Researcher: The target is a globin family profile domain-containing protein from Bacteroidota, possibly just one domain of it.

Target sequence: MTKEELISIARQLKQPSKKTQKEFEDKLDIILSDVNKIMLSRPDLIMLIGENNEAMMLDNHRNQLRFMNSMFMCFNPEILIETVLWVFRAYPNHGFNLTYWPAMLNVVLDEIEKELSNDAFNQLKPFYTWLLIYQPFFTKLANQ

Starting minibinder: MFERIVELMKEDLTPEEAEALDRAAERVQRRVRRSAGITSFSQAVELYSELVRDGLLPEAKRRRR

Here is the predicted structure of the unmutated complex.
């Protein structure tokens, strides 16, 4: 799968409604706090992120949630792809295992389902499903 | 990363909008000099958030296809 094919798939993602954008923005800090707590408490944490990387992980949670908040308000699939491919190069170079991403993103999805209305969750889920499904191709393209 | 993101954001902008984006990018780089993680990621996230808040990234992306 090429980068252009990934972009074409990402273009099918629908920008969430203004109501959903507001729900996510209003809950962002609560979701971030819970994702931080859950990930920090994992018994396999060092396997996922490597030693001495807790602060980098917390920084990533904040950046990832803030980045997606902006994407929900003004979706740009080209910027989404460039950012994702870059982070898939950068984090393994700091000792993060590739399995970190699906572990963290599933926690984010669970927290979004918990904190937001069912309608808002259904509008945001496709973005996270896209991030989860195409991970093998992000890894491949990031290392080209 | 940061320069590439700035370049992508500037496509379809007027000269005045591009200058406003360049000023925003400079402010972000001064404000976000270090992070607990990867600085260029924090800079890109902060810039995009600022541009969305300031209305510099409107629905213009729909016209790019």

How does the binder sit?

Modeller: Every structure and outcome here is a computed prediction, with no assay behind it. The binder's third helix lies across the target's helices. Its Phe41 packs among target Asn63, Thr83, Trp86, Val87 and Tyr91, Val45 against Asn63, Arg66 and Phe67, and Tyr48 against Ser70, Met71 and Ile79. The preceding loop reaches target Ala55 and Trp86, and the first helix covers Ile79 and Glu82.

Researcher: What happens with R4Y and I38N?

Modeller: They bring a large predicted loss. Binder position 4 gives up its salt bridge to target Glu82. In the loop, Asn38 still meets target Trp86 and Tyr91 but loses His94, and its polar amide probably suits those rings less than isoleucine does. Either edit could be responsible.

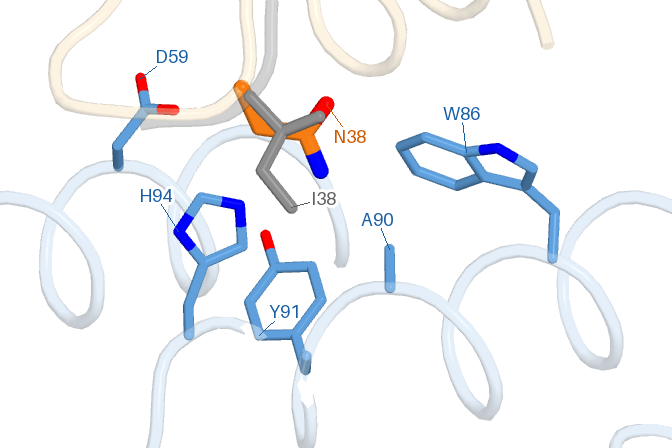
I38N near target Trp86, Tyr91 and His94, with the old side chain gray, the new one orange and target residues blue. These views use one predicted model apiece and draw its polar contacts as dashes; the discussion ignores those that don't recur across predictions.

Researcher: And S49Q?

Modeller: It underperforms in silico. The binder's third-helix serine only grazes target Arg66 and Ser70, whereas glutamine hydrogen-bonds to the Arg66 backbone. That bond may not repay the cost of pinning down a flexible side chain.

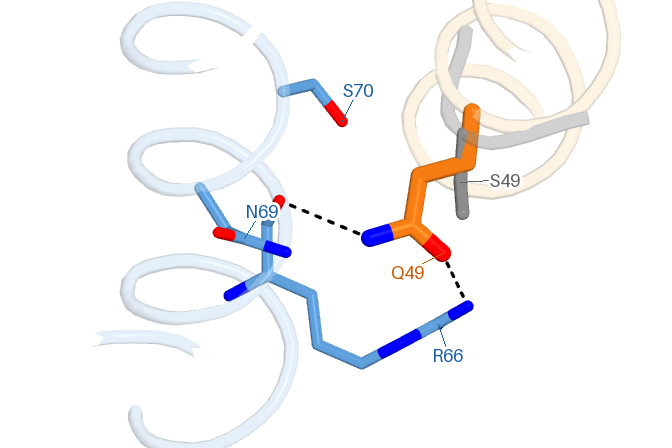
S49Q beside target Arg66, Asn69 and Ser70.

Researcher: How does A44V fare?

Modeller: Computed binding goes up, and this becomes the working design. Ala44, on the binder's third helix, has no lasting target contact, while valine just reaches target Phe67 and Thr83. Binder Ile5 also gains packing on target Glu82. The extra bulk plausibly fills a little spare room.

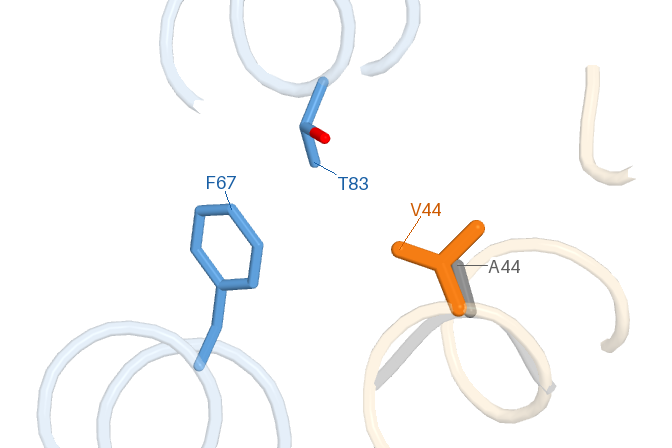
A44V with target Phe67 and Thr83.

Researcher: What about F41W with Y48F?

Modeller: That candidate is a poorer predicted binder. Binder Trp41 adds a hydrogen bond to target Asn60 and packing on Gln64, Phe67 and Tyr91. Phe48 keeps the tyrosine's packing but, lacking a hydroxyl, loses the bond to the target's Cys74 backbone. That loss or crowding by tryptophan might outweigh the additions.

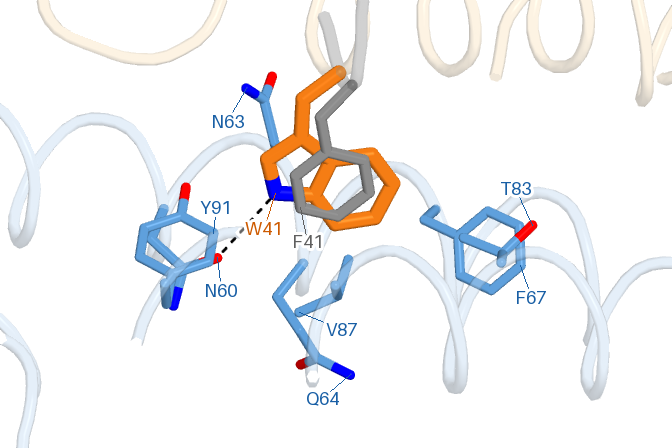
F41W among target Asn60, Asn63, Gln64, Phe67 and Tyr91.

Researcher: Suppose the edits are F41N, V45T and S49V.

Modeller: Computed binding falls steeply. Binder Asn41 hydrogen-bonds to target Asn63 and Tyr91 but gives up the ring's packing. Thr45 keeps valine's contacts and also bonds to Asn63, while binder Ser42 stops doing so. Val49 remains peripheral. I suspect polar bonds are a poor substitute for the buried ring, though no edit is isolated.

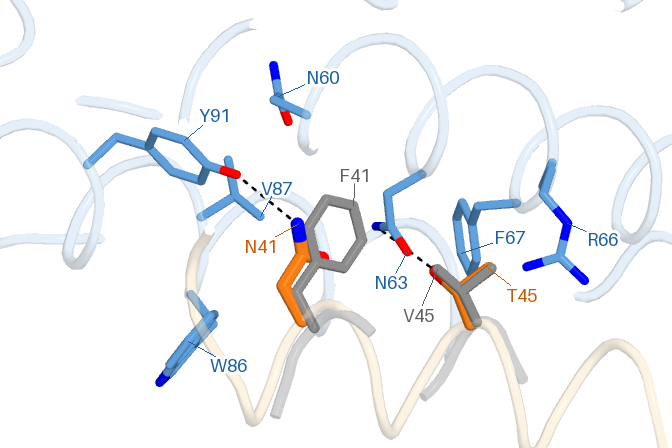
F41N and V45T near target Asn63, Arg66, Phe67 and Tyr91.

Researcher: And S35P, A36P and F41Y together?

Modeller: The set is computed to be unfavorable. In the binder's loop, Pro35 brushes target Asp59 as serine does, but Pro36 loses alanine's contact with Ala55. Tyr41 retains the ring's packing and adds target Tyr91. Adjacent prolines may restrict the loop awkwardly, so this says little about tyrosine itself.

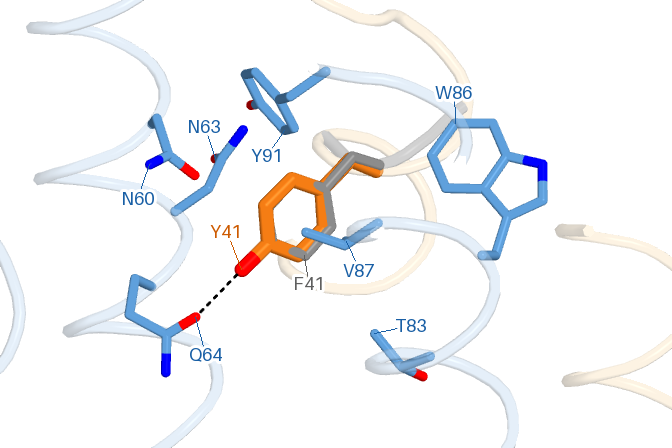
F41Y amid target Asn63, Thr83, Trp86, Val87 and Tyr91.

Researcher: What does V45Y do?

Modeller: It gives a predicted loss. Valine fits against target Asn63, Arg66 and Phe67, whereas tyrosine keeps only Arg66. The binder shifts, and its Ala36 and Ile38 come away from target Ala55 and Trp86. The ring seems too large for this spot.

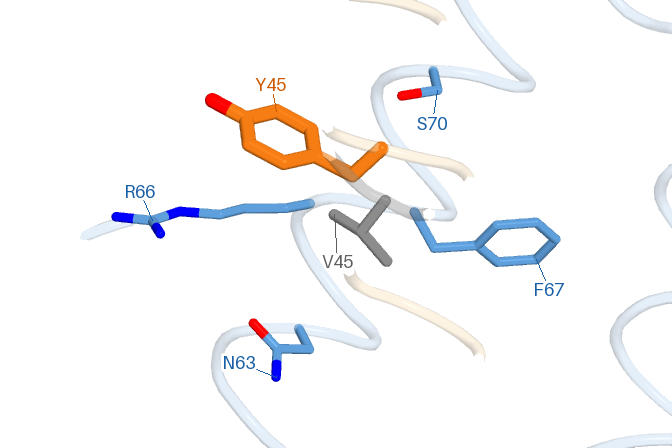
V45Y facing target Asn63, Arg66 and Phe67.

Researcher: How about I38P, F41Y and R64N?

Modeller: This candidate outperforms the working design in silico and replaces it. Binder Pro38 keeps target Trp86 and Tyr91 while releasing Ala90 and His94, and the neighboring Gly37 gains a backbone hydrogen bond to target Asp59. Tyr41 adds packing on Tyr91. Binder position 64 has no stable contact before or after. Proline may set the loop in a useful shape, but the credit belongs to the group.

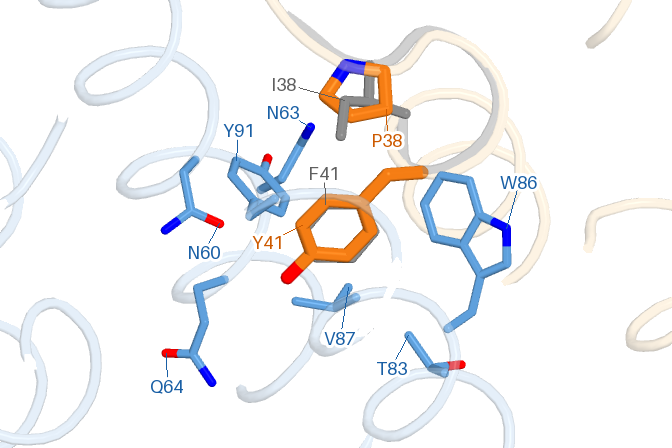
F41Y and I38P with target Asn63, Trp86, Val87 and Tyr91.

Researcher: What comes of M9H, Y48T and R65F?

Modeller: A large predicted loss, with no reliable placement of the binder. In the working design, its Met9 packs on target Ile79, Tyr48 supplies packing and the Cys74 backbone bond, and Arg65 skims target Arg11. Threonine is probably too short to replace that tyrosine, but the new contacts cannot be read.

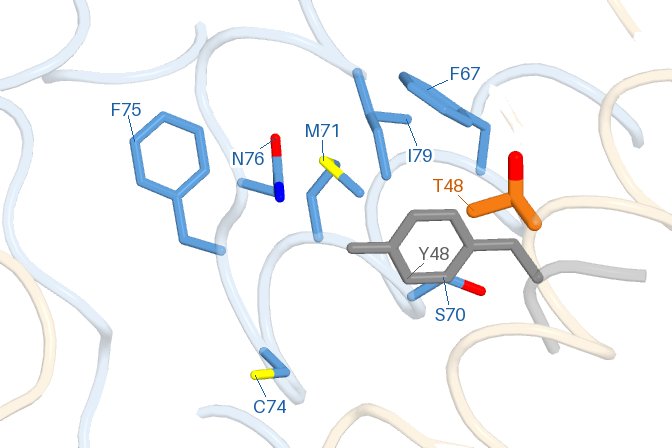
Y48T with target Ser70, Met71, Cys74 and Ile79.

Researcher: And L8F with E46D?

Modeller: The pair is computed to be strongly unfavorable. On the binder's first helix, Phe8 keeps target Ile79 but trades Glu82 for Glu78, while binder Met1 leaves Thr83 and Ile5 leaves Ile79. Asp46, though shorter than glutamate, preserves the salt bridge to target Arg66. The ring may unsettle the first helix, although aspartate could also contribute.

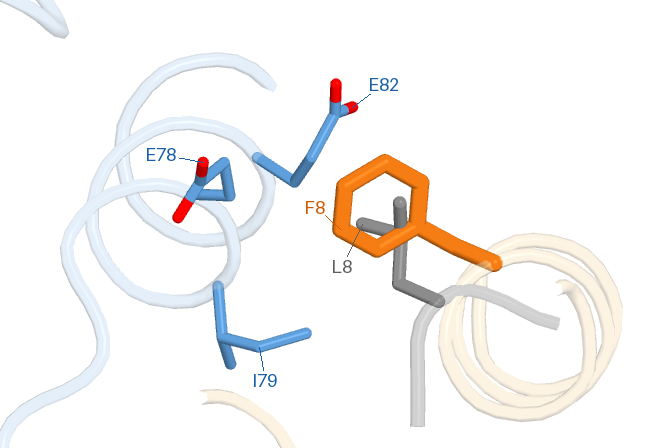
L8F beside target Glu78, Ile79 and Glu82.

Researcher: What about G37A and R63E?

Modeller: Computed binding drops sharply. Binder Ala37 keeps the backbone bond to target Asp59 and adds packing there, while Glu63 removes a like-charge pairing with target Arg11. Those contacts don't explain the result. The loop may need a backbone shape that glycine adopts more easily.

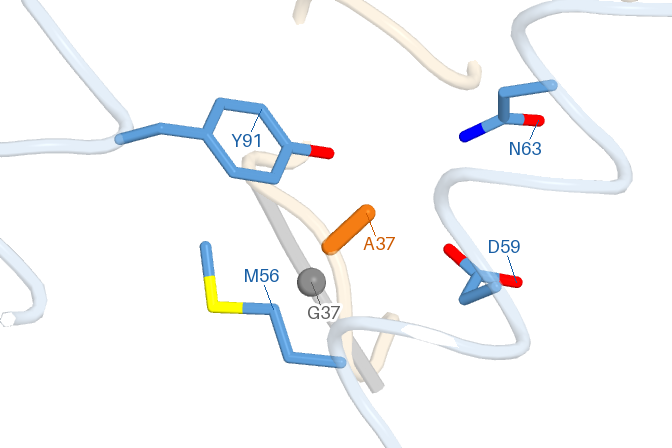
G37A near target Met56, Asp59, Asn63 and Tyr91.

Researcher: How does S42T compare?

Modeller: Predicted binding is essentially unchanged, so the working design stays. Both serine and threonine offer a hydroxyl from the binder's third helix to target Asn63, and the added methyl seems to matter little.

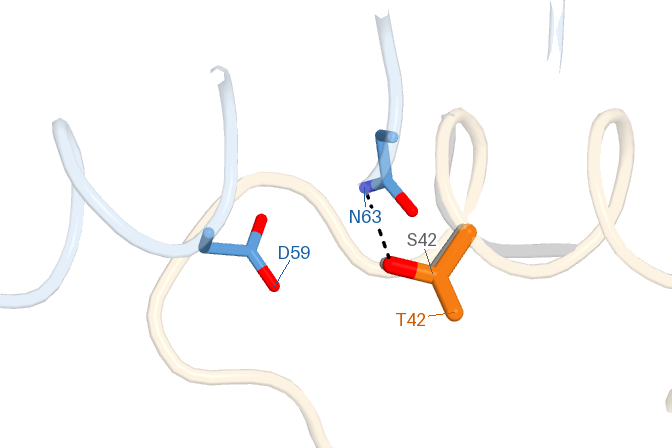
S42T with target Asp59 and Asn63.

Researcher: And A36L, Y41S and V52A?

Modeller: They make a much poorer predicted binder. Binder Leu36, despite its size, only brushes target Ala55 and Asp59, where alanine packs. Ser41 scarcely reaches the tyrosine's pocket, and Ala52 loses valine's packing on target Met73 and Cys74. The loop's bond to Asp59 goes too. Emptying the pocket is a likely cause, but all three sites loosen.

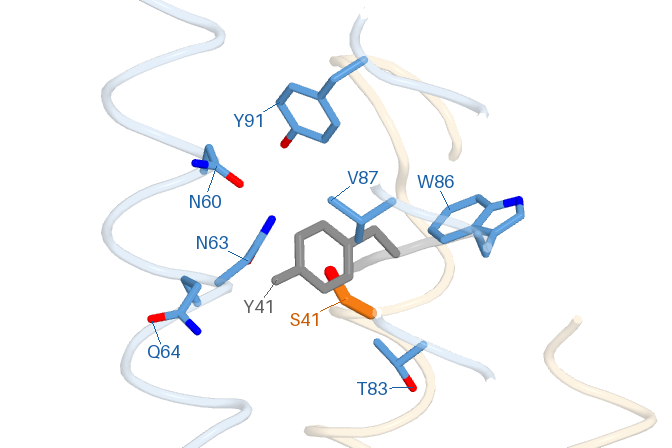
Y41S among target Asn63, Thr83, Trp86, Val87 and Tyr91.

Researcher: What does G37P give?

Modeller: It underperforms badly in silico. Proline has no backbone NH to donate, and the bond to target Asp59 disappears as the residue moves against His94. Binder Ala36 loses target Ala55, and Pro38 loses Trp86 and Tyr91. Together with the alanine candidate, this suggests the loop depends on glycine's conformational freedom.

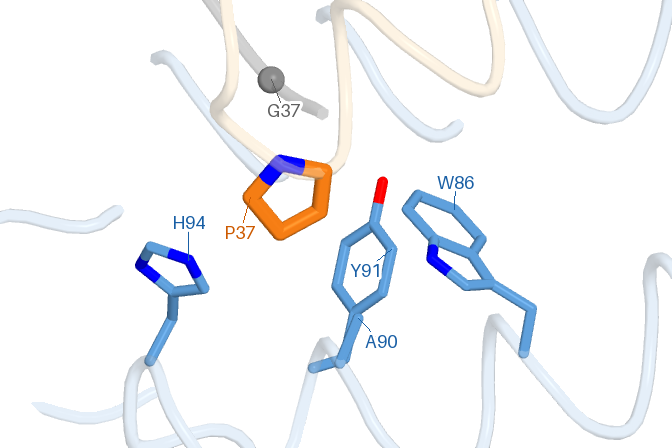
G37P near target Trp86, Tyr91 and His94, with the old binder overlaid on the new pose.

Researcher: And S40V?

Modeller: Computed binding goes down. Both residues pack on target Trp86, so the contacts offer no clear reason. Serine can cap the start of a helix, and valine could not do that for the binder's third helix.

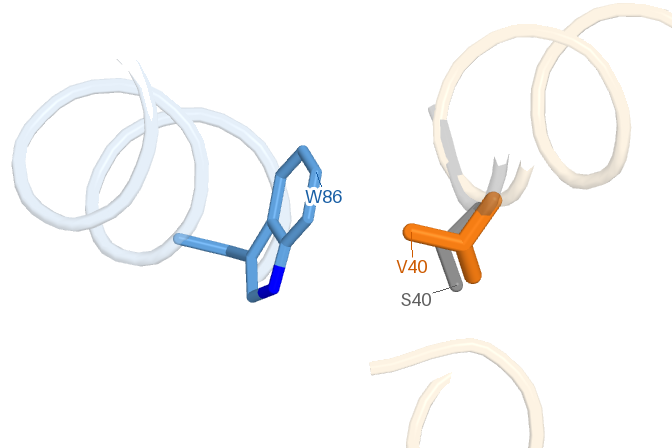
S40V against target Trp86.

Researcher: What happens with M1S, V45L and R63E?

Modeller: The predicted loss is large, and no trustworthy pose emerges. The edits remove binder Met1, which packs on target Thr83 and Trp86, enlarge the side chain facing Asn63, Arg66 and Phe67, and reverse a charge near target Arg11. Leucine may crowd position 45, as tyrosine seems to, but I cannot separate the three.

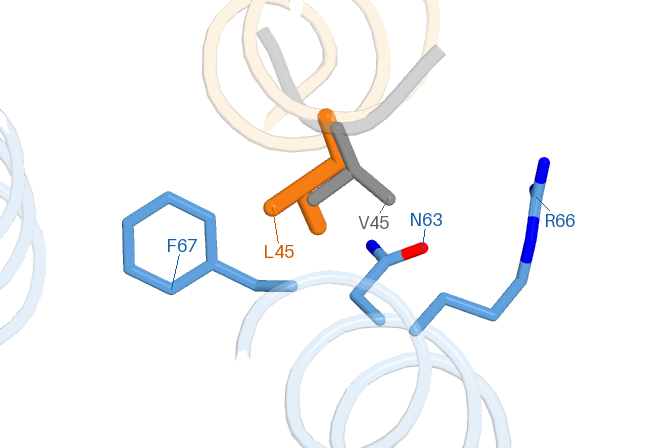
V45L with target Asn63, Arg66 and Phe67.

Researcher: How about P38V?

Modeller: It is computed to be unfavorable. Valine keeps target Trp86 and Tyr91 and adds Ala90, yet binder Gly37 loses its bond to Asp59. This supports the idea that proline positions the neighboring backbone.

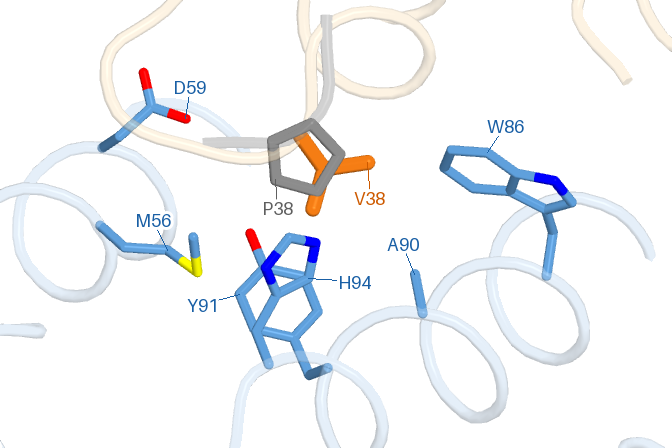
P38V near target Asp59, Trp86, Ala90 and Tyr91.

Researcher: And S42T with P58Q?

Modeller: That is a predicted gain, and both edits enter the working design. Binder Thr42 keeps the bond to target Asn63. On the fourth helix, Gln58 packs on target Cys74, which proline hardly reaches, and binder Lys61 gains a hydrogen bond to the target's Phe75 backbone, though Ser40 leaves Trp86. Since S42T alone is neutral, P58Q is the likely source, perhaps by letting that helix settle closer.

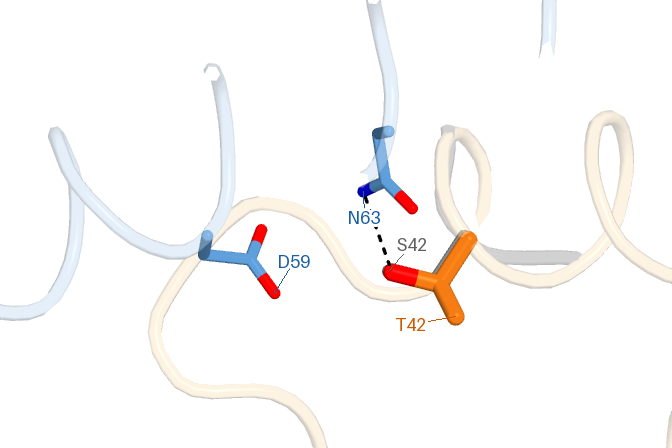
S42T beside target Asp59 and Asn63.

Researcher: What does V44T do?

Modeller: Computed binding holds about level, and valine stays. The two similarly shaped side chains both lightly touch target Thr83, suggesting that size matters more than polarity at this binder position.

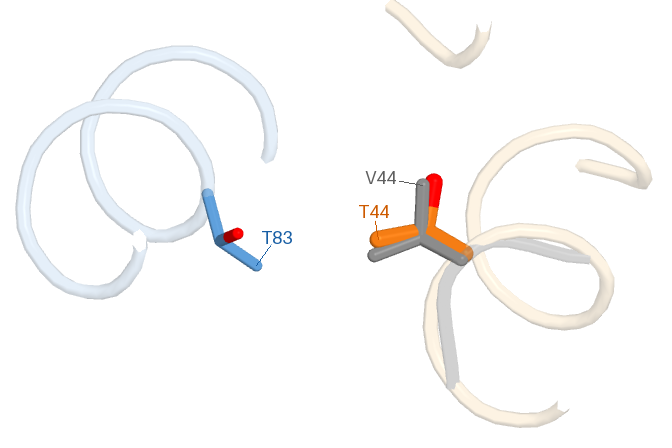
V44T next to target Thr83.

Researcher: Which design comes out best overall?

Modeller: The one carrying I38P, F41Y, S42T, A44V, P58Q and R64N. It is a far better predicted binder than the start, with a confidently modelled interface.

Final sequence: MFERIVELMKEDLTPEEAEALDRAAERVQRRVRRSAGPTSYTQVVELYSELVRDGLLQEAKRRNR

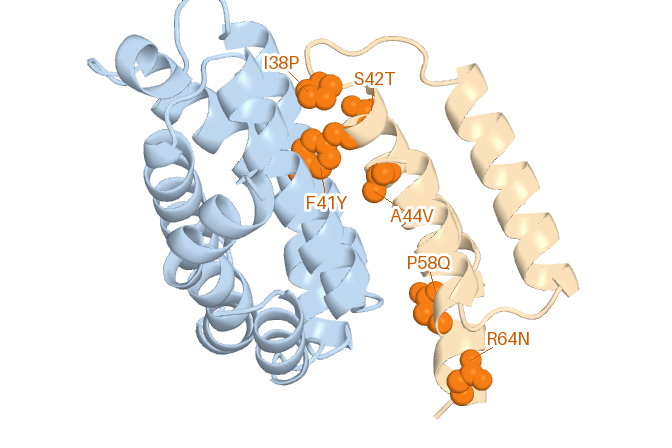
The whole final complex, with the target pale blue, the binder pale orange and side chains that differ from the start as orange spheres.

Researcher: So what does this target want from a binder?

Modeller: The predictions favor a third helix with an aromatic ring at binder position 41, in the pocket lined by target Trp86, Val87 and Tyr91, a compact valine at 45 against Phe67, and tyrosine at 48 reaching the Cys74 backbone. Around these, they favor a small hydroxyl at 42 for target Asn63, valine or threonine at 44, and serine at 40 and 49.

In the binder's loop, they favor Gly37 followed by Pro38, which pairs a backbone bond to target Asp59 with packing on Trp86 and Tyr91. At the edges, the best model has binder Gln58 on target Cys74, Leu8 on Ile79, and salt bridges from binder Arg4 and Glu46 to target Glu82 and Arg66.

They argue against bulk at 45, replacing Gly37 and, less certainly because those edits come in groups, small polar residues at 41 or 48. An added contact is not enough if it costs the loop its shape or displaces the helix.